# A nanobody against the helical face of a bacterial PIN domain

A site that mixes exposed hydrocarbon with charged groups poses a double problem: a binder must cover the nonpolar side chains without stripping water from polar ones that it cannot pair. The target here, a bacterial PIN domain-containing protein, presented such a surface, formed largely by helices beside a short strand.

Target sequence: MPDKQVFVLDANIIVSAVLLPRSLTRKAFDKVLRDGEIVVSEAVVNELDEVLRRPKLNNYVHEEERIQFLMMLLRESRIVRGNRVVEDCRDPKDNKYLELALEAGANCILSGDKDLLVLHPYHGIKIRNPQQFLDGE

Starting nanobody (VHH) sequence: EVQLVESGGGLVQPGGSLRLSCTASGMSSGFFFMGWYRQAPGNQRELAATIYSNGGTVYADSVKGRFTISRDKNTVYLQMNSLKPEDTAVYYCHLFLLSDNRYFEEYWGQGTQVTVSS

Residues were numbered sequentially along each chain, not by an antibody convention. The target's V45, I67, L70, M71 and L74 made up the nonpolar part of the helical face, accompanied by charged residues such as D49, R53, E63 and R75, while R78 and I79 lay on the strand.

All structures were computer models, and effects on binding were predicted from them rather than measured. Each mutant was made from and compared with the baseline, the best design up to that point.

## CDR3 and the nonpolar face

The first substitution, E106Y, replaced a CDR3 glutamate that formed a salt bridge with the target's R75. Predicted affinity decreased sharply, and the mutant could not be placed reliably on the target. Loss of the charge pair was a plausible cause, although the bulk of the tyrosine ring may also have contributed.

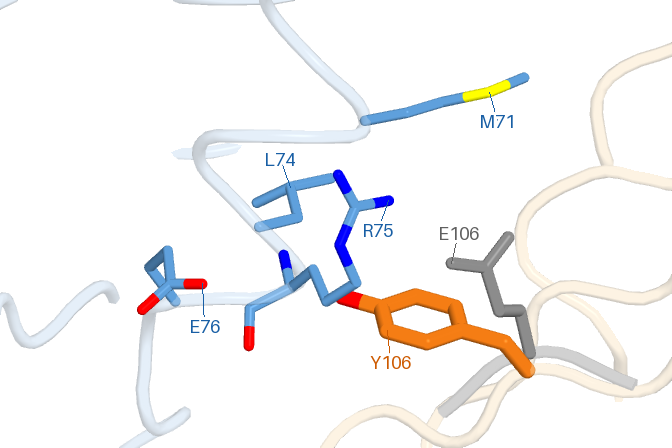
E106Y laid onto the baseline's pose, with the old side chain in gray, the new one in orange and target residues M71, L74, R75 and E76 in blue. Throughout, dashed lines are the polar contacts of just the one model drawn; the discussion ignores those that don't recur across predictions.

L98F enlarged a CDR3 leucine that rested against I79 on the target strand. The prediction was essentially unchanged, and leucine was retained. The ring kept the I79 contact, while the binder's N54 gained a hydrogen bond to target D49 and its R102 came up against the like-charged target R78. These small gains and costs may have cancelled.

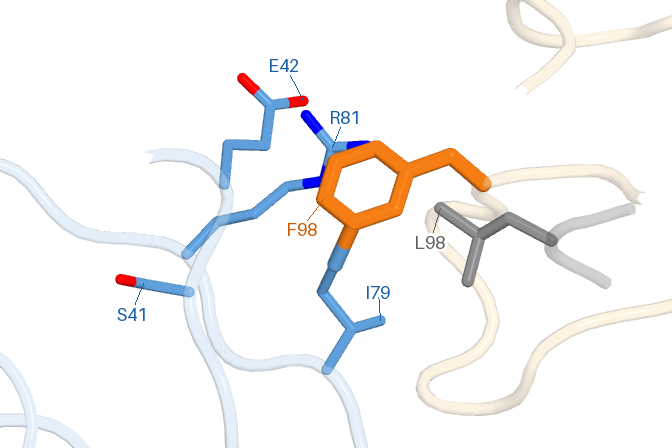
L98F beside target residues S41, E42, I79 and R81.

A double mutant combined F32M in CDR1 with F96N in CDR3. F32 had touched the target's V45 and L74, and F96 had covered its M71, L74 and R75. The pair came out far behind in the prediction. No dependable pose emerged, perhaps because too much aromatic cover had been removed from the nonpolar face, but the loss could not be assigned to either substitution alone.

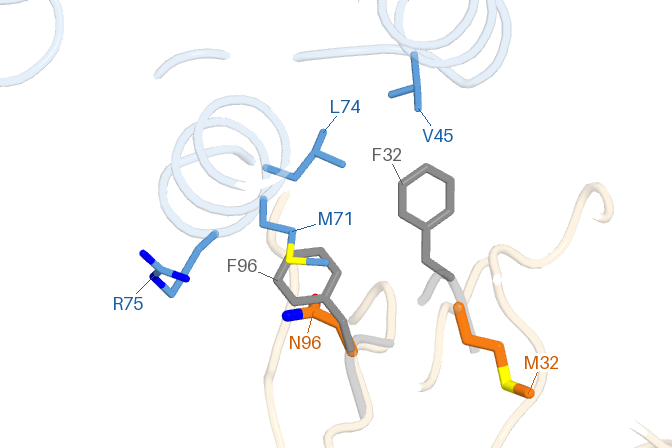
F32M and F96N laid onto the baseline's pose, with target residues V45, M71, L74 and R75.

At the base of CDR3, H94K exchanged a histidine lying against the target's M71 for lysine. This was expected to reduce affinity greatly. The model gave no trustworthy arrangement of the complex. Lysine is almost always charged, and confining it beside a methionine would probably cost hydration without supplying a partner.

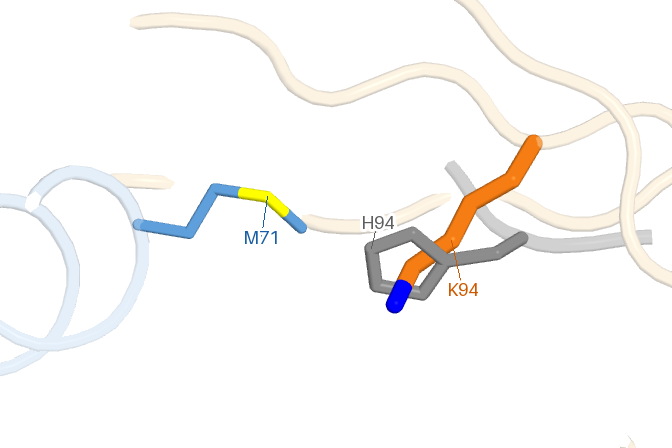
H94K next to the target's M71.

## The CDR loops along the helices and strand

N54T and Y103R were introduced together. N54, in CDR2, only grazed the target's D49, whereas Y103, in CDR3, hydrogen-bonded to target E37 and leaned on R78. Predicted affinity increased, and the double mutant became the baseline. R103 formed a salt bridge with E37, though near the positive R78; T54 remained marginal, and the binder's D61 lost a hydrogen bond to target H62. The new charge pair offered a possible explanation, but neither substitution was tested alone.

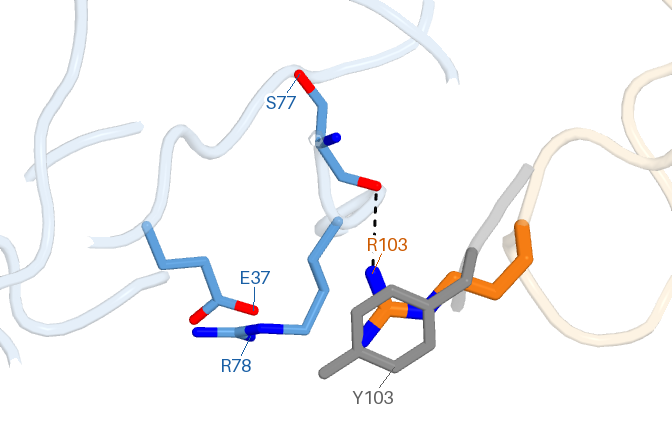
Y103R with target residues E37, S77 and R78.

In this baseline, F33 of CDR1 sat against the target's I67, L70 and M71, and F33R replaced its ring with arginine. The mutant was far inferior by the score, and its position on the target was uncertain. These nonpolar neighbours presumably offered nothing to compensate for burying a guanidinium group.

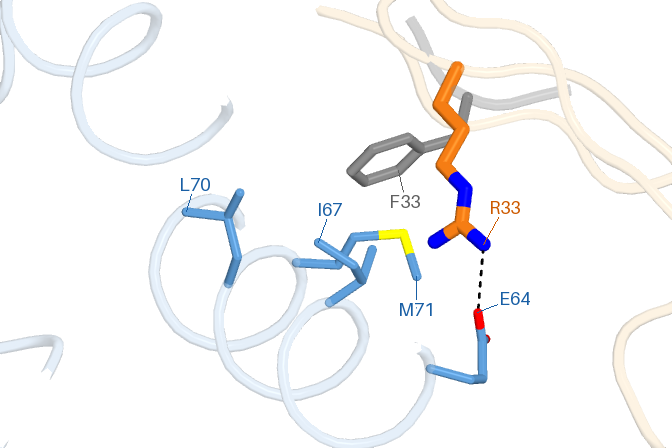
F33R among target residues E64, I67, L70 and M71.

R103K altered the CDR3 arginine that paired with target E37 close to R78. Predicted affinity hardly moved, so arginine stayed. The lysine lost the salt bridge, escaped the like charge and merely brushed target I79. This suggested that the bridge brought little net benefit, and left the source of the earlier double mutant's gain unresolved.

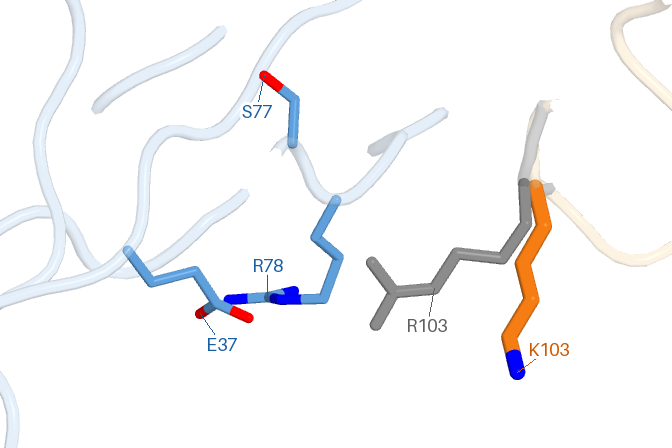
R103K with the target's E37, S77 and R78.

G56D added an acidic side chain to a CDR2 glycine at the fringe of the target's R53. It came out far behind the baseline in the prediction. With no reliable pose, contacts could not explain the result. Although aspartate might have attracted the arginine, the loop may have needed glycine's small size or its unusual backbone angles.

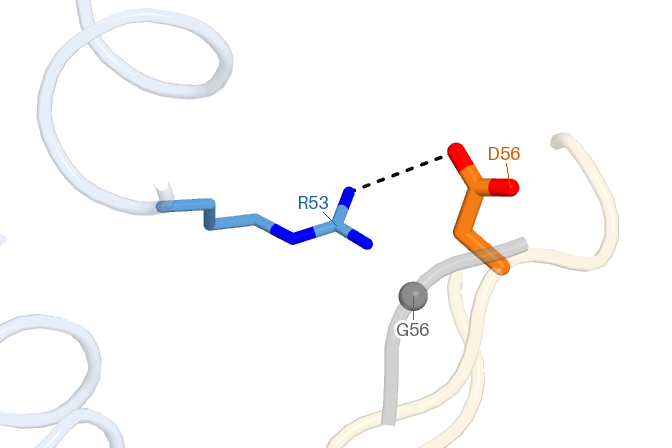
G56D near the target's R53.

F96W enlarged the CDR3 ring that lay over target M71, L74 and R75. A large decrease in predicted affinity followed, and the complex could not be modelled with confidence. The indole may have been too large for the space. Together with the earlier mutant containing F96N, this was consistent with a close fit for phenylalanine.

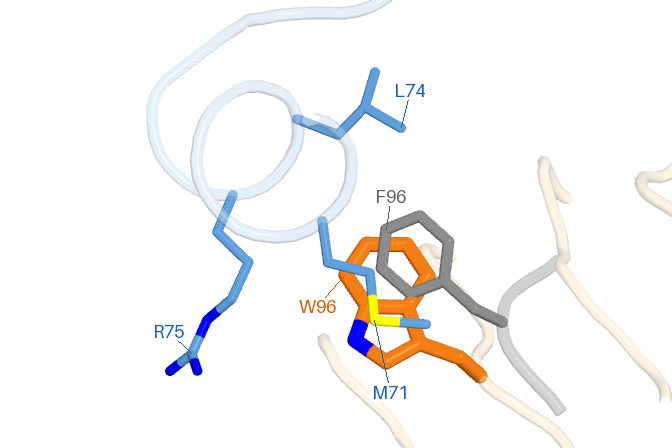
F96W against target residues M71, L74 and R75.

Also in CDR3, F104L substituted leucine for a phenylalanine in contact with the target's L74. The change was expected to reduce affinity severely, and it left the binding pose undefined. Hydrophobicity alone thus appeared insufficient, possibly because a branched side chain lacked the reach and flat surface of the ring.

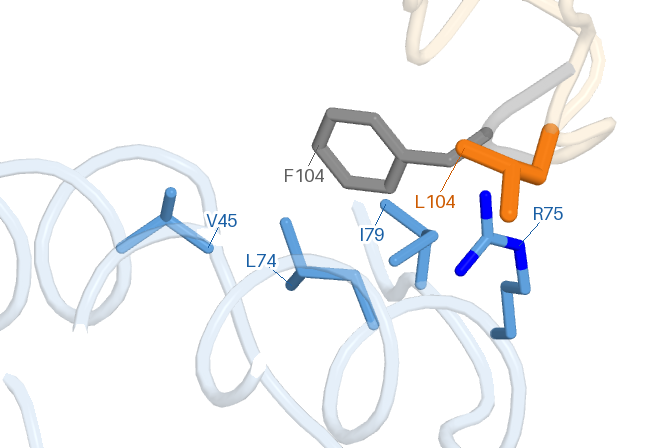
F104L with target residues V45, L74, R75 and I79.

## CDR2 and the polar side of the helices

V58T placed a hydroxyl where a CDR2 valine had carried a methyl group, at a position touching the target's E63 and I67. Predicted affinity increased greatly, and the substitution was carried forward. T58 kept those contacts, reached target E64 and hydrogen-bonded to R53 and E63. Meanwhile, the binder's Y52 shifted from target R53 toward V45 and N46, hydrogen-bonding to the latter. Threonine probably suited this boundary because it preserved valine's shape while satisfying charged neighbours.

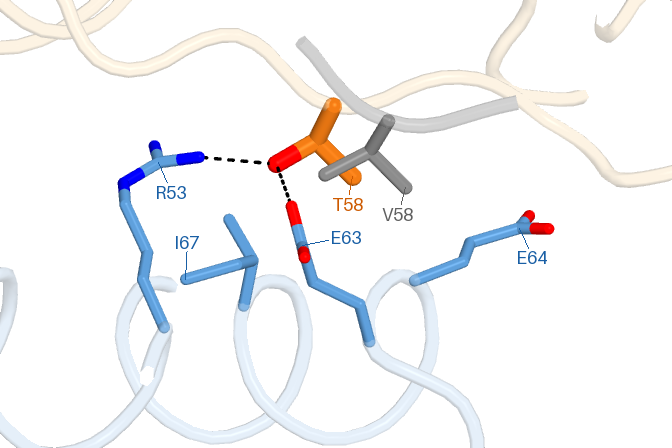
V58T among target residues R53, E63, E64 and I67.

Y52S shortened the CDR2 tyrosine that now lay against target V45, N46 and D49 and bonded to N46. The mutant came out ahead in the prediction and became the baseline. Serine hydrogen-bonded to D49, while the binder's F31 settled against V45 and D49 and gained a backbone hydrogen bond to target E42. Removing the large ring seemed to let CDR1 approach without sacrificing a polar contact from CDR2.

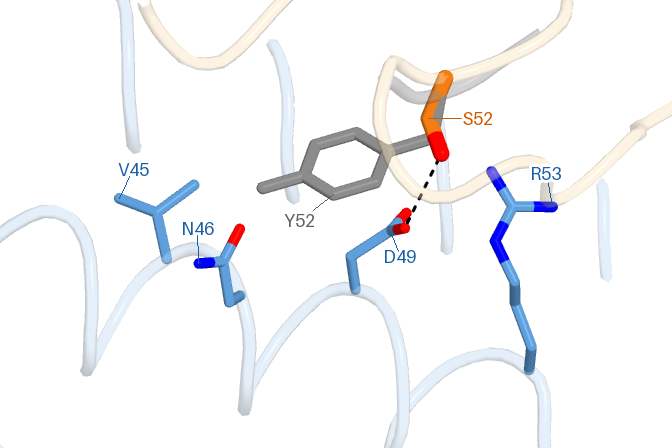
Y52S beside target residues V45, N46, D49 and R53.

## Backbone and polar contacts around the rim

R102G removed the side chain of a CDR3 residue that both rested on target I79 and formed a main-chain hydrogen bond with it. The two designs were level by the score, and the baseline stood. Glycine lost the packing but kept the backbone pairing, which implied that the arginine side chain added little.

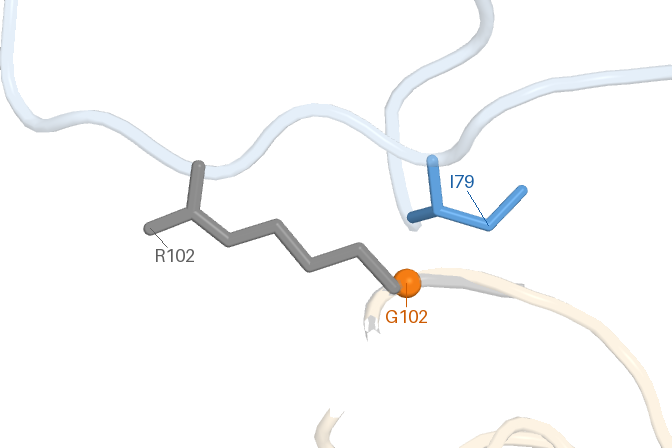
R102G alongside the target's I79.

In CDR1, S29R lengthened a serine that made only glancing contact with the target's R81. No appreciable change in affinity was predicted, and it was not adopted. Arginine engaged R81 no more closely, so this position probably remained in solvent, where added size and charge mattered little.

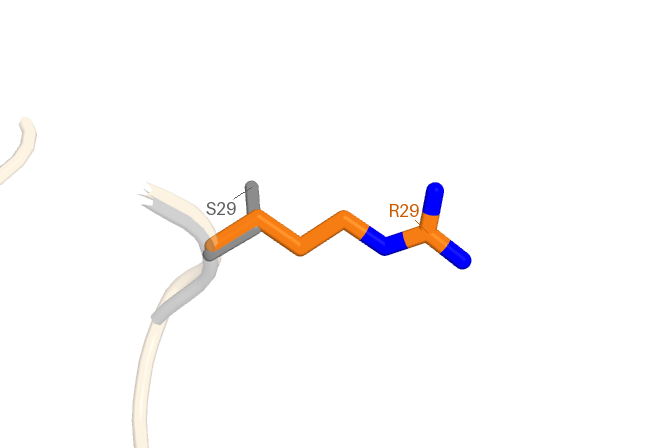
S29R, with no target residue near enough to be drawn.

T58N replaced the CDR2 threonine that bonded to target R53 and E63 and fitted against E63, E64 and I67. The mutant was inferior by the score, so threonine remained. Asparagine still touched E63 and I67 but made neither hydrogen bond, and the binder's E106 lost its packing against target R75. Taken with the valine result, this pointed to a need for a well-placed hydroxyl rather than polarity in general.

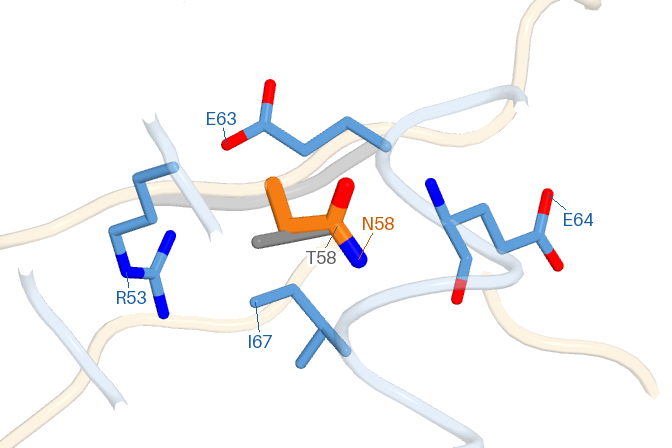
T58N with the target's R53, E63, E64 and I67.

E106D shortened the CDR3 glutamate that lay along target R75 and formed a salt bridge with it. Predicted affinity stayed about the same, and glutamate was kept. Aspartate gave up the packing but preserved the bridge. Set against E106Y, this suggested that the negative charge mattered more than side-chain length.

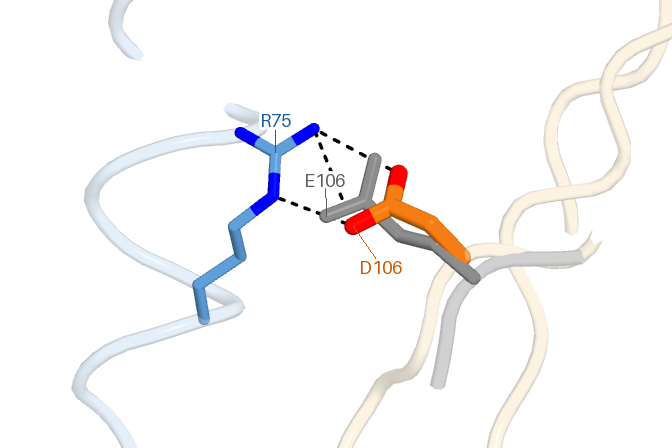
E106D opposite the target's R75.

T57V removed the hydroxyl from a CDR2 residue whose backbone hydrogen-bonded to target R53. The mutant drew level with the baseline in the prediction and was not carried forward. The backbone bond persisted; elsewhere, binder D61 regained its bond to target H62, and binder E106 lost its packing against R75. Unlike the hydroxyl at position 58, this one appeared dispensable.

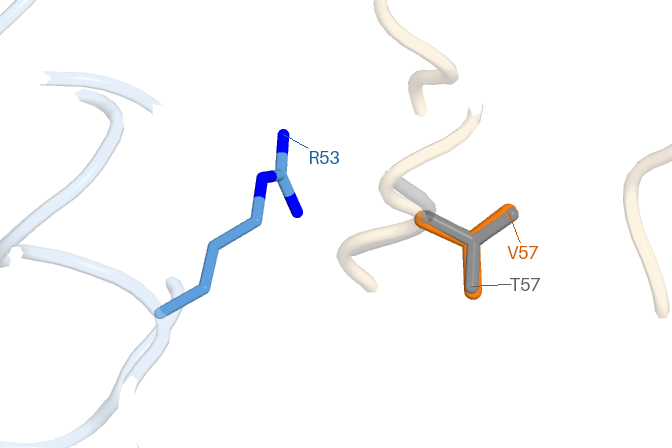
T57V near the target's R53.

## The interface as a whole

The best design carried Y52S, N54T, V58T and Y103R. Its predicted affinity was far greater than that of the starting nanobody, and its interface was modelled with confidence.

Final nanobody sequence: EVQLVESGGGLVQPGGSLRLSCTASGMSSGFFFMGWYRQAPGNQRELAATISSTGGTTYADSVKGRFTISRDKNTVYLQMNSLKPEDTAVYYCHLFLLSDNRRFEEYWGQGTQVTVSS

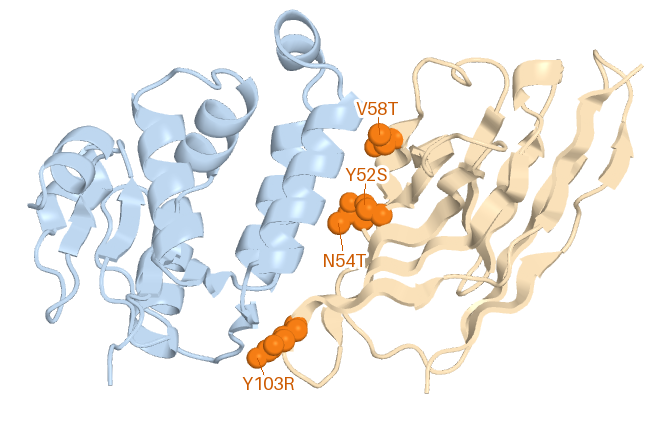
The whole final complex, with the target in pale blue, the binder in pale orange and side chains that differ from the start as orange spheres.

Over the nonpolar face, the predictions favored phenylalanine at binder positions 33, 96 and 104, covering the target's I67, L70, M71 and L74, with an acid of either length at position 106 to pair with target R75. On the polar side, they favored compact hydroxyl-bearing residues in CDR2. The clearest was T58, bonding to target R53 and E63, followed by S52, which bonded to target D49 and apparently left room for the binder's F31. T54 also bonded to D49 in the final model, although its contribution was never isolated. Binder positions 57 and 102 hydrogen-bonded through the backbone and, like 29, 98 and 103, tolerated the alternatives tried.

The predictions argued against positive charge at binder positions 33 and 94, a larger ring at 96, leucine at 104, tyrosine at 106, asparagine at 58 and aspartate in place of G56. Overall, they favored a binder with closely fitted aromatic rings over the target's hydrocarbon and small, precisely placed polar groups beside its charges.